Scientist: The target is a DUF3842 family protein from Sporomusa, possibly just one domain of it: MYIAVIDGQGGGIGRVIIDRVRNEFRNSVEILAIGTNSQATSVMLRAGANEGATGENAVICNIDEVDLILGPLSIILPNSMKGELTAKMAKRVVTCKARKILLPIHRNNIDLIGIQSEPLPHMVEELVIQMKHYIQSGRRE

The starting nanobody, numbered sequentially along its chain, is: EVQLVESGGGVVQPGGSLRLSCVASRILSPYRPIAWYRQTPGNQRDWLATILSRTGALYADSVKGRFTVSRDNAKNTVYLQMNSLRPEDTALYYCRDVKDDYWGQGTLVTVSS

Modelled complex:
Amino acid sequence: MYIAVIDGQGGGIGRVIIDRVRNEFRNSVEILAIGTNSQATSVMLRAGANEGATGENAVICNIDEVDLILGPLSIILPNSMKGELTAKMAKRVVTCKARKILLPIHRNNIDLIGIQSEPLPHMVEELVIQMKHYIQSGRRE
Amino acid sequence: EVQLVESGGGVVQPGGSLRLSCVASRILSPYRPIAWYRQTPGNQRDWLATILSRTGALYADSVKGRFTVSRDNAKNTVYLQMNSLRPEDTALYYCRDVKDDYWGQGTLVTVSS
């Protein structure tokens, strides 16, 4: 299973995702870390990604090759992450065929109904549960 | 879309072995997740195993140690090796392309003396 983990700023969300996914799946999965900046990419590589790439063209060139996309919700929000996540990146991520499992973390003027605030480690445990459901049952439904 | 065809089902005695094949209609990435399921009449499909990479796989507890999934990328084929077969392993066996959610037609395995 080929996974893209997309994050920006300091790469902290991507780091926690990759650390937990690597601990659960070990070498059974391939992880491409895509940072919106080089610091985020480096942090995610150190967390256990197999490869790293940075910027808009990294998303454009790779997003059709992956089976699964992980990251914060902001990766589908145009001009998020202080503008580092471009509208083109957001469009490509949301419209590609890969399954998206996203944490409800963003800093936009958006309220999500039915979402409760949870600590990042708990949200990442739920993300792993949803990954296993995708692998075993196919659809979330 | 990827189409899948299962084969290698048949009748086998308890304690015997079978190898099922799942042939894809197109060349797949060696990291393309392919899963195996089985179904008995009147029941939901049970997940058995998913191959995630060239060699990495997950197994259901009910078959761990008896069943092994593998892939031959040159032949576009995923295998399910079933050892130490029991009467309760009698079922219709399916492979599935997890990404596109496409299922094969199934191959019947009967374990009886």

Where does it sit?

Colleague: The site brings together the target's N-terminus, the stretch from F25 to E30, the loop at D67, and a final helix around I135 that runs into a charged tail, R139 to E141. Every structure and binding outcome here is predicted, not measured. Each trial is compared with the baseline, the best design so far.

Scientist: What does P33L do in the binder's CDR1?

Colleague: It ranks worse. Proline rests against the target's D67, and leucine adds M1 and Y134. However, packing on the target's Q136 and F25 slips elsewhere, so the bulkier residue may unsettle the fit.

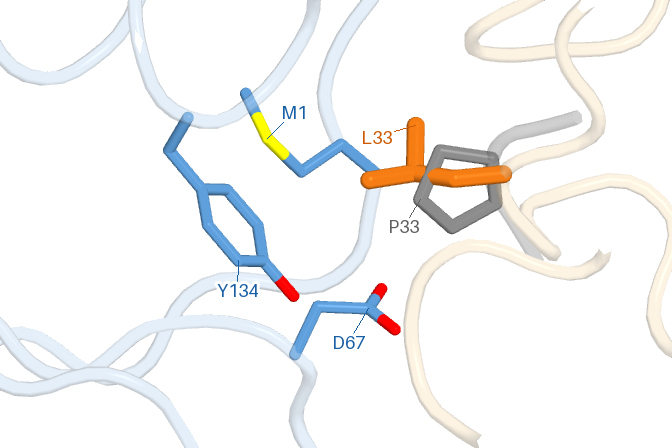
P33L beside target M1, D67 and Y134, with the old side chain gray, the new one orange and the target blue. Dashes in these pictures mark polar contacts in a single prediction; the text goes by what most predictions agree on, which may be fewer bonds.

Scientist: And K99R, in CDR3?

Colleague: It ranks about the same. Arginine trades lysine's hydrogen bond to the target's V66 backbone for one to D64's, and adds a salt bridge with D67. Packing lost elsewhere may offset that.

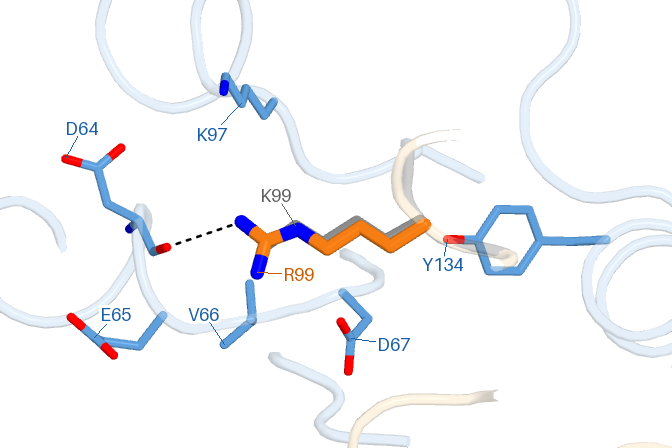
K99R with target D64, V66 and D67.

Scientist: What about Y31T/L52T, across CDR1 and CDR2?

Colleague: The pair underperforms in silico. Both positions keep their backbone hydrogen bonds to the target's M1, and T31 still touches its E30. T52 bonds to the target's S28 backbone but gives up leucine's packing on S28 and I135. That loss is a plausible cause, though neither change is tested alone.

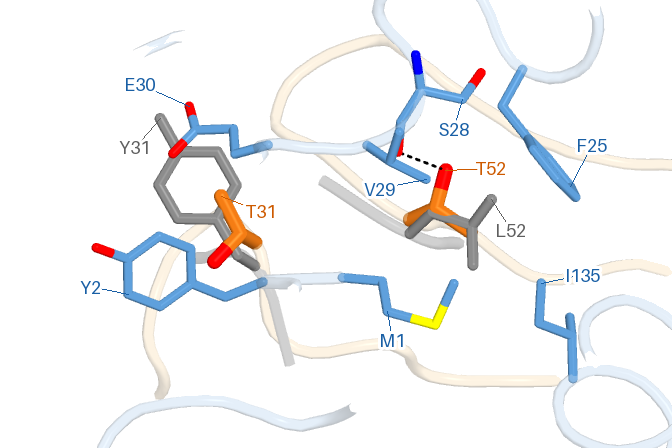
Y31T/L52T with target M1, S28, E30 and I135.

Scientist: How does D101Y fare in CDR3?

Colleague: It is predicted to bind better and becomes the baseline. Aspartate packs only on the target's R139, while tyrosine also reaches E141, and the binder's V98 gains a backbone hydrogen bond with R139. A broad, uncharged side chain probably gives the tail more surface to lie against.

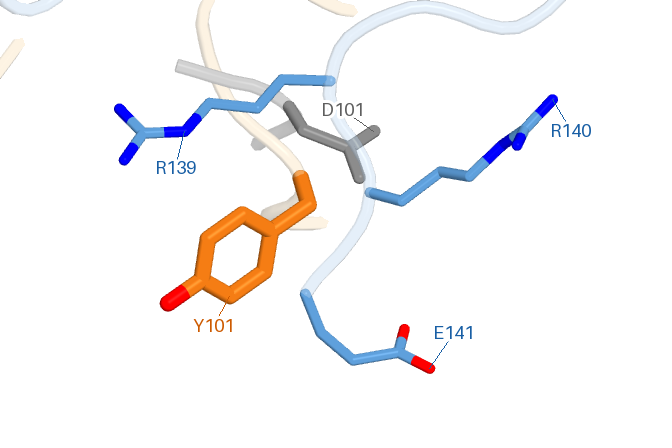
D101Y with target R139, R140 and E141.

Scientist: What happens with T50L/L52M in CDR2?

Colleague: A large predicted loss, with no reliable placement on the target. In the baseline, T50 touches the target's I135 and hydrogen-bonds to its backbone, while L52 nestles against M1, S28 and I135. Leucine lacks threonine's hydroxyl, but either change could be responsible.

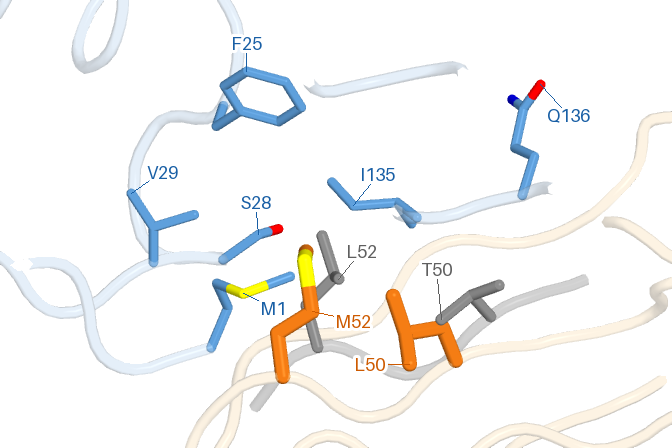
T50L/L52M with target M1, S28 and I135.

Scientist: And V98D, in CDR3?

Colleague: It ranks far worse. Valine packs on the target's Y134 and pairs backbones with R139, whereas aspartate only grazes them. The binder's T50 and K99 also lose hydrogen bonds. A charge seems poorly suited to this spot against an aromatic ring.

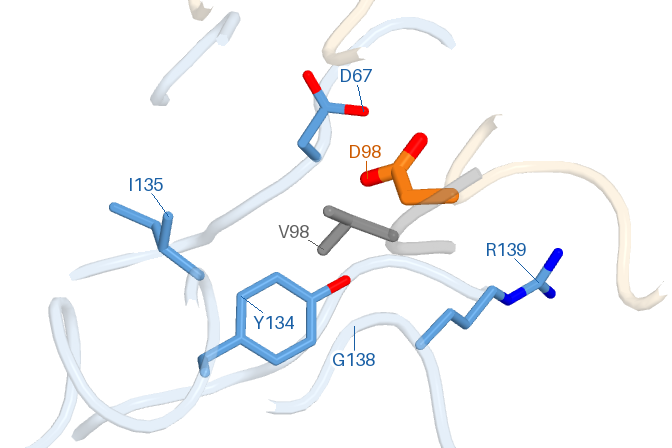
V98D with target Y134 and R139.

Scientist: What does T50R do by itself?

Colleague: The calculation strongly disfavors it and finds no dependable pose. Arginine is much longer than threonine and probably cannot reproduce its close fit and hydrogen bond at the target's I135.

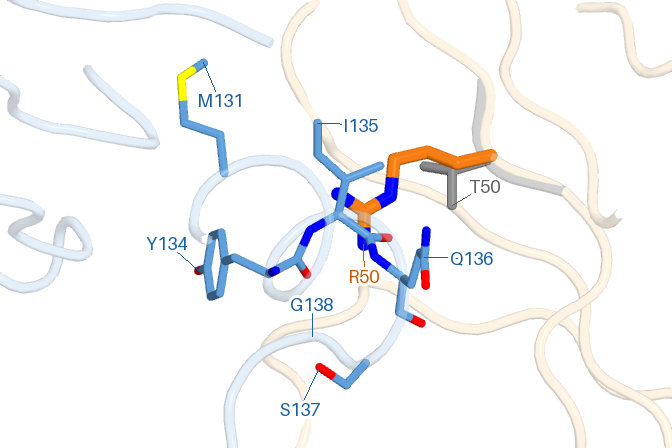
T50R laid onto the earlier design's pose, with target Y134, I135 and Q136.

Scientist: How about S53P/D100S, in CDR2 and CDR3?

Colleague: That is predicted to bind far worse, and its placement is uncertain. S53 touches the target's S28 and bonds to its backbone, while D100 only brushes R139. Proline cannot donate a hydrogen bond and restricts the loop, making it the likelier cause, though the pairing leaves that open.

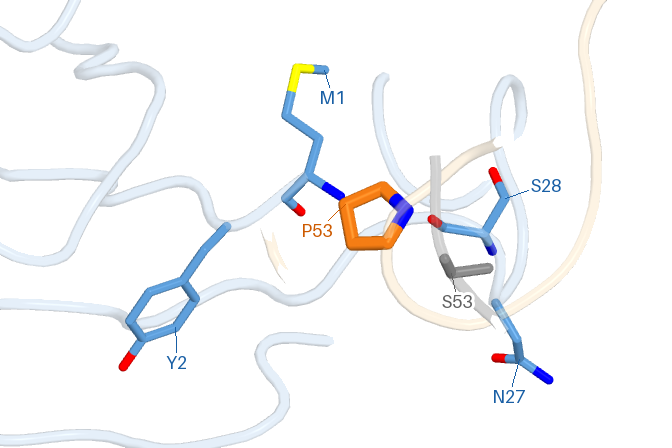
S53P laid onto the earlier design's pose, with target N27 and S28.

Scientist: And G56R, in CDR2?

Colleague: It underperforms badly in silico. Glycine hardly meets the target's S28; arginine packs on it, and the binder's S53 stops doing so. That swap does little to explain so large a drop. The loop may need glycine's flexibility.

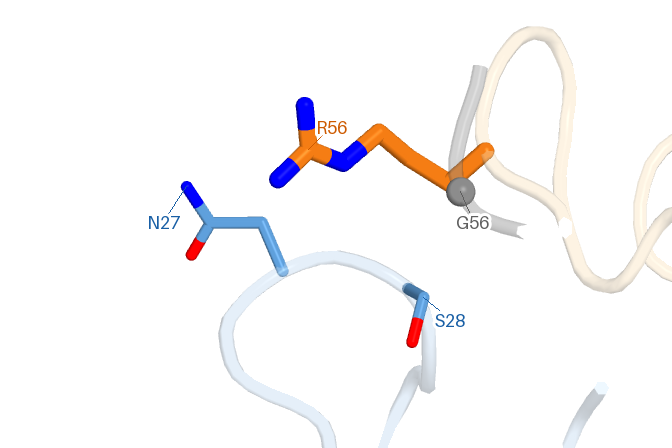
G56R with target N27 and S28.

Scientist: What does K99R do with Y101 in place?

Colleague: Again, the ranking is essentially unchanged. Lysine already forms a salt bridge with the target's D67 in this baseline. Arginine retains it but loses the packing there and the V66 backbone bond, while the binder's V98 picks up the target's G138.

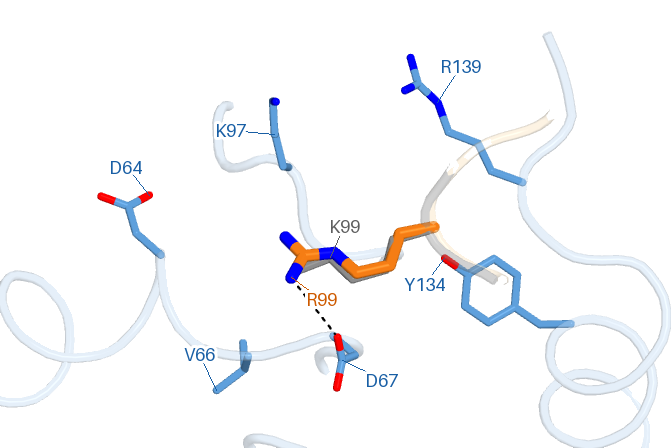
K99R with target V66 and D67.

Scientist: What about Y31I in CDR1?

Colleague: It is a predicted gain and is carried forward. Isoleucine keeps the backbone bond with the target's M1 and the contact with E30, and adds Y2. The binder's R96 and V98 also settle against the target's G138. A compact, branched hydrophobe seems to suit these two target strands.

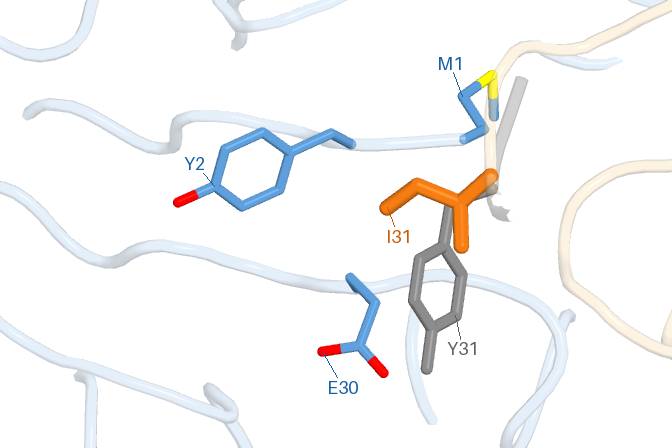
Y31I with target M1, Y2 and E30.

Scientist: And R96Q/Y101R, both in CDR3?

Colleague: Together they rank worse. Glutamine loses R96's hydrogen bonds to the target's S137 and R139 backbones. R101 bonds to the target's Y134 and S137 backbones but leaves E141. The binder's Y37 gains bonds too, yet V98 loses its backbone pairing and K99 its salt bridge. The rearrangement apparently costs more than it returns, and neither change can be singled out.

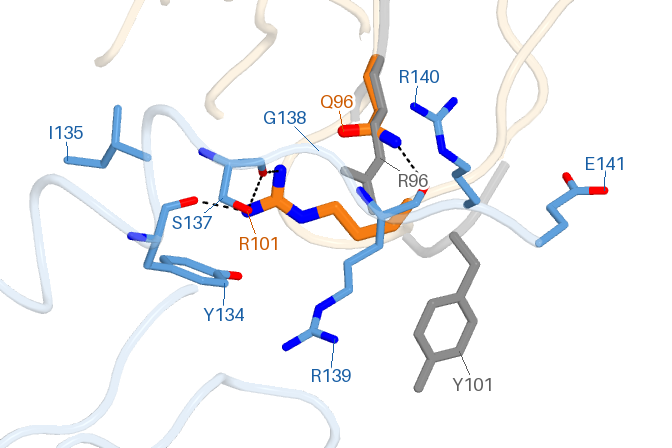
R96Q/Y101R with target Y134, S137, R139 and E141.

Scientist: How does K99G/Y101L do in the same loop?

Colleague: It outperforms the baseline in silico and replaces it. Glycine gives up lysine's contacts with the target's V66 and D67, salt bridge included, while leucine adds R140 to tyrosine's R139 and E141. Fuller packing along the tail or a freer loop could explain it. The credit is shared, but the salt bridge is evidently dispensable here.

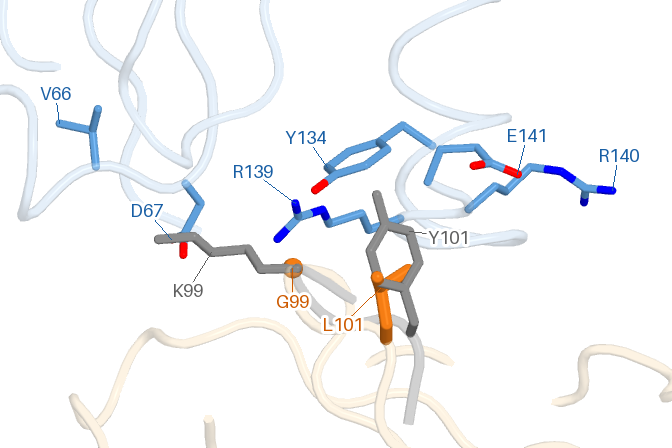
K99G/Y101L with target D67, R139, R140 and E141.

Scientist: What about L58W, in CDR2?

Colleague: It ranks far worse and yields no trustworthy complex. Leucine leans on the target's I135, alongside the binder's T50 and L52. Tryptophan is probably too bulky for that cluster.

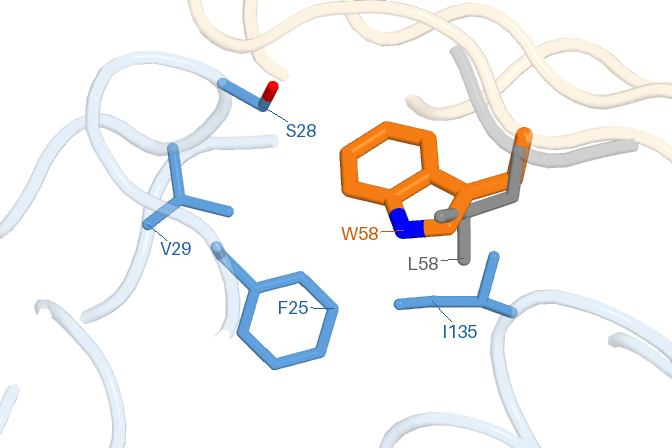
L58W laid onto the earlier design's pose, with target F25 and I135.

Scientist: And R96K, in CDR3?

Colleague: The predicted effect is neutral, so R96 stays. Lysine loses arginine's bonds to the target's S137 and R139 backbones and its contact with G138, only skimming R139. The binder's framework Y37 gains a bond to the target's S137 backbone, which may compensate.

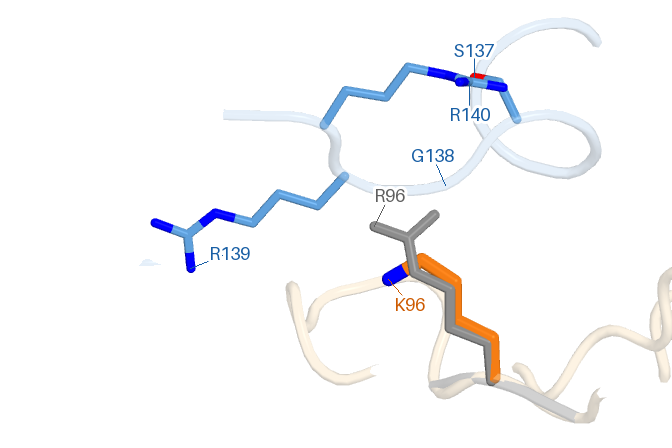
R96K with target S137, G138 and R139.

Scientist: What does T50Y do in CDR2?

Colleague: It brings a large predicted loss, and the pose becomes unreliable. Tyrosine has a hydroxyl, but at the far end of a big ring, probably misplaced for threonine's bond to the target's I135 backbone. Every replacement tried here is larger than threonine, which suggests limited room.

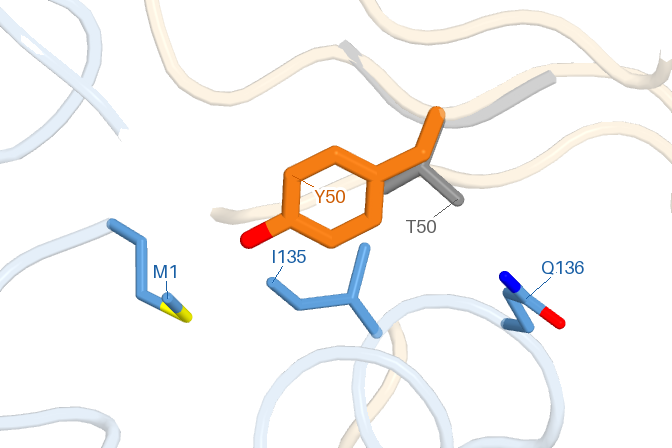
T50Y laid onto the earlier design's pose, with target I135 and Q136.

Scientist: And G99D, in CDR3?

Colleague: It is strongly disfavored by the calculation. Glycine makes only glancing contacts. Aspartate packs on and hydrogen-bonds to the target's Y134, but puts a negative charge near its D67, and CDR2 loses some packing. Repulsion is a reasonable inference, since lysine, arginine and glycine are all tolerated here.

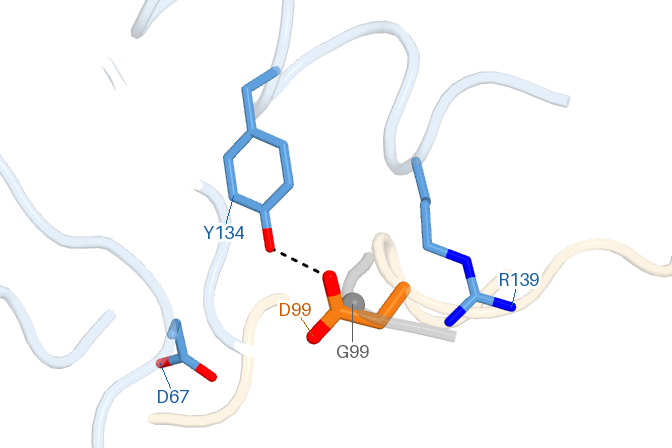
G99D with target D67, Y134 and R139.

Scientist: Which design comes out best?

Colleague: The one carrying Y31I/K99G/D101L. It is predicted to bind far better than the start, with a confidently modelled interface. Its sequence is: EVQLVESGGGVVQPGGSLRLSCVASRILSPIRPIAWYRQTPGNQRDWLATILSRTGALYADSVKGRFTVSRDNAKNTVYLQMNSLRPEDTALYYCRDVGDLYWGQGTLVTVSS

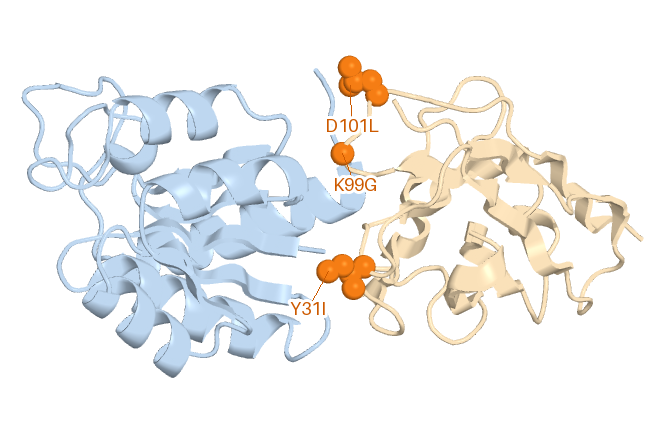
The final complex, with the target pale blue, the binder pale orange and side chains that differ from the start as orange spheres.

Scientist: So what does this target want from a binder?

Colleague: The predictions favor a snug fit around the target's I135, made by a small hydrogen-bonding T50 and the moderately sized hydrophobes L52 and L58. Framework Y37 and W47 hold the target's Q136. The binder's positions 31 and 52 pair backbones with the target's M1, and isoleucine is preferred at 31.

In CDR3, they favor valine at 98 against the target's Y134, and an uncharged packing residue, tyrosine or leucine, at 101 along the tail. Position 96 accepts arginine or lysine, and 99 does well as glycine when paired with L101.

They disfavor aspartate at binder positions 98 and 99, added bulk at 33, 50, 56 and 58, and possibly proline at 53. A new contact alone is no assurance of a predicted gain, particularly if it disturbs its neighbours or brings like charges together.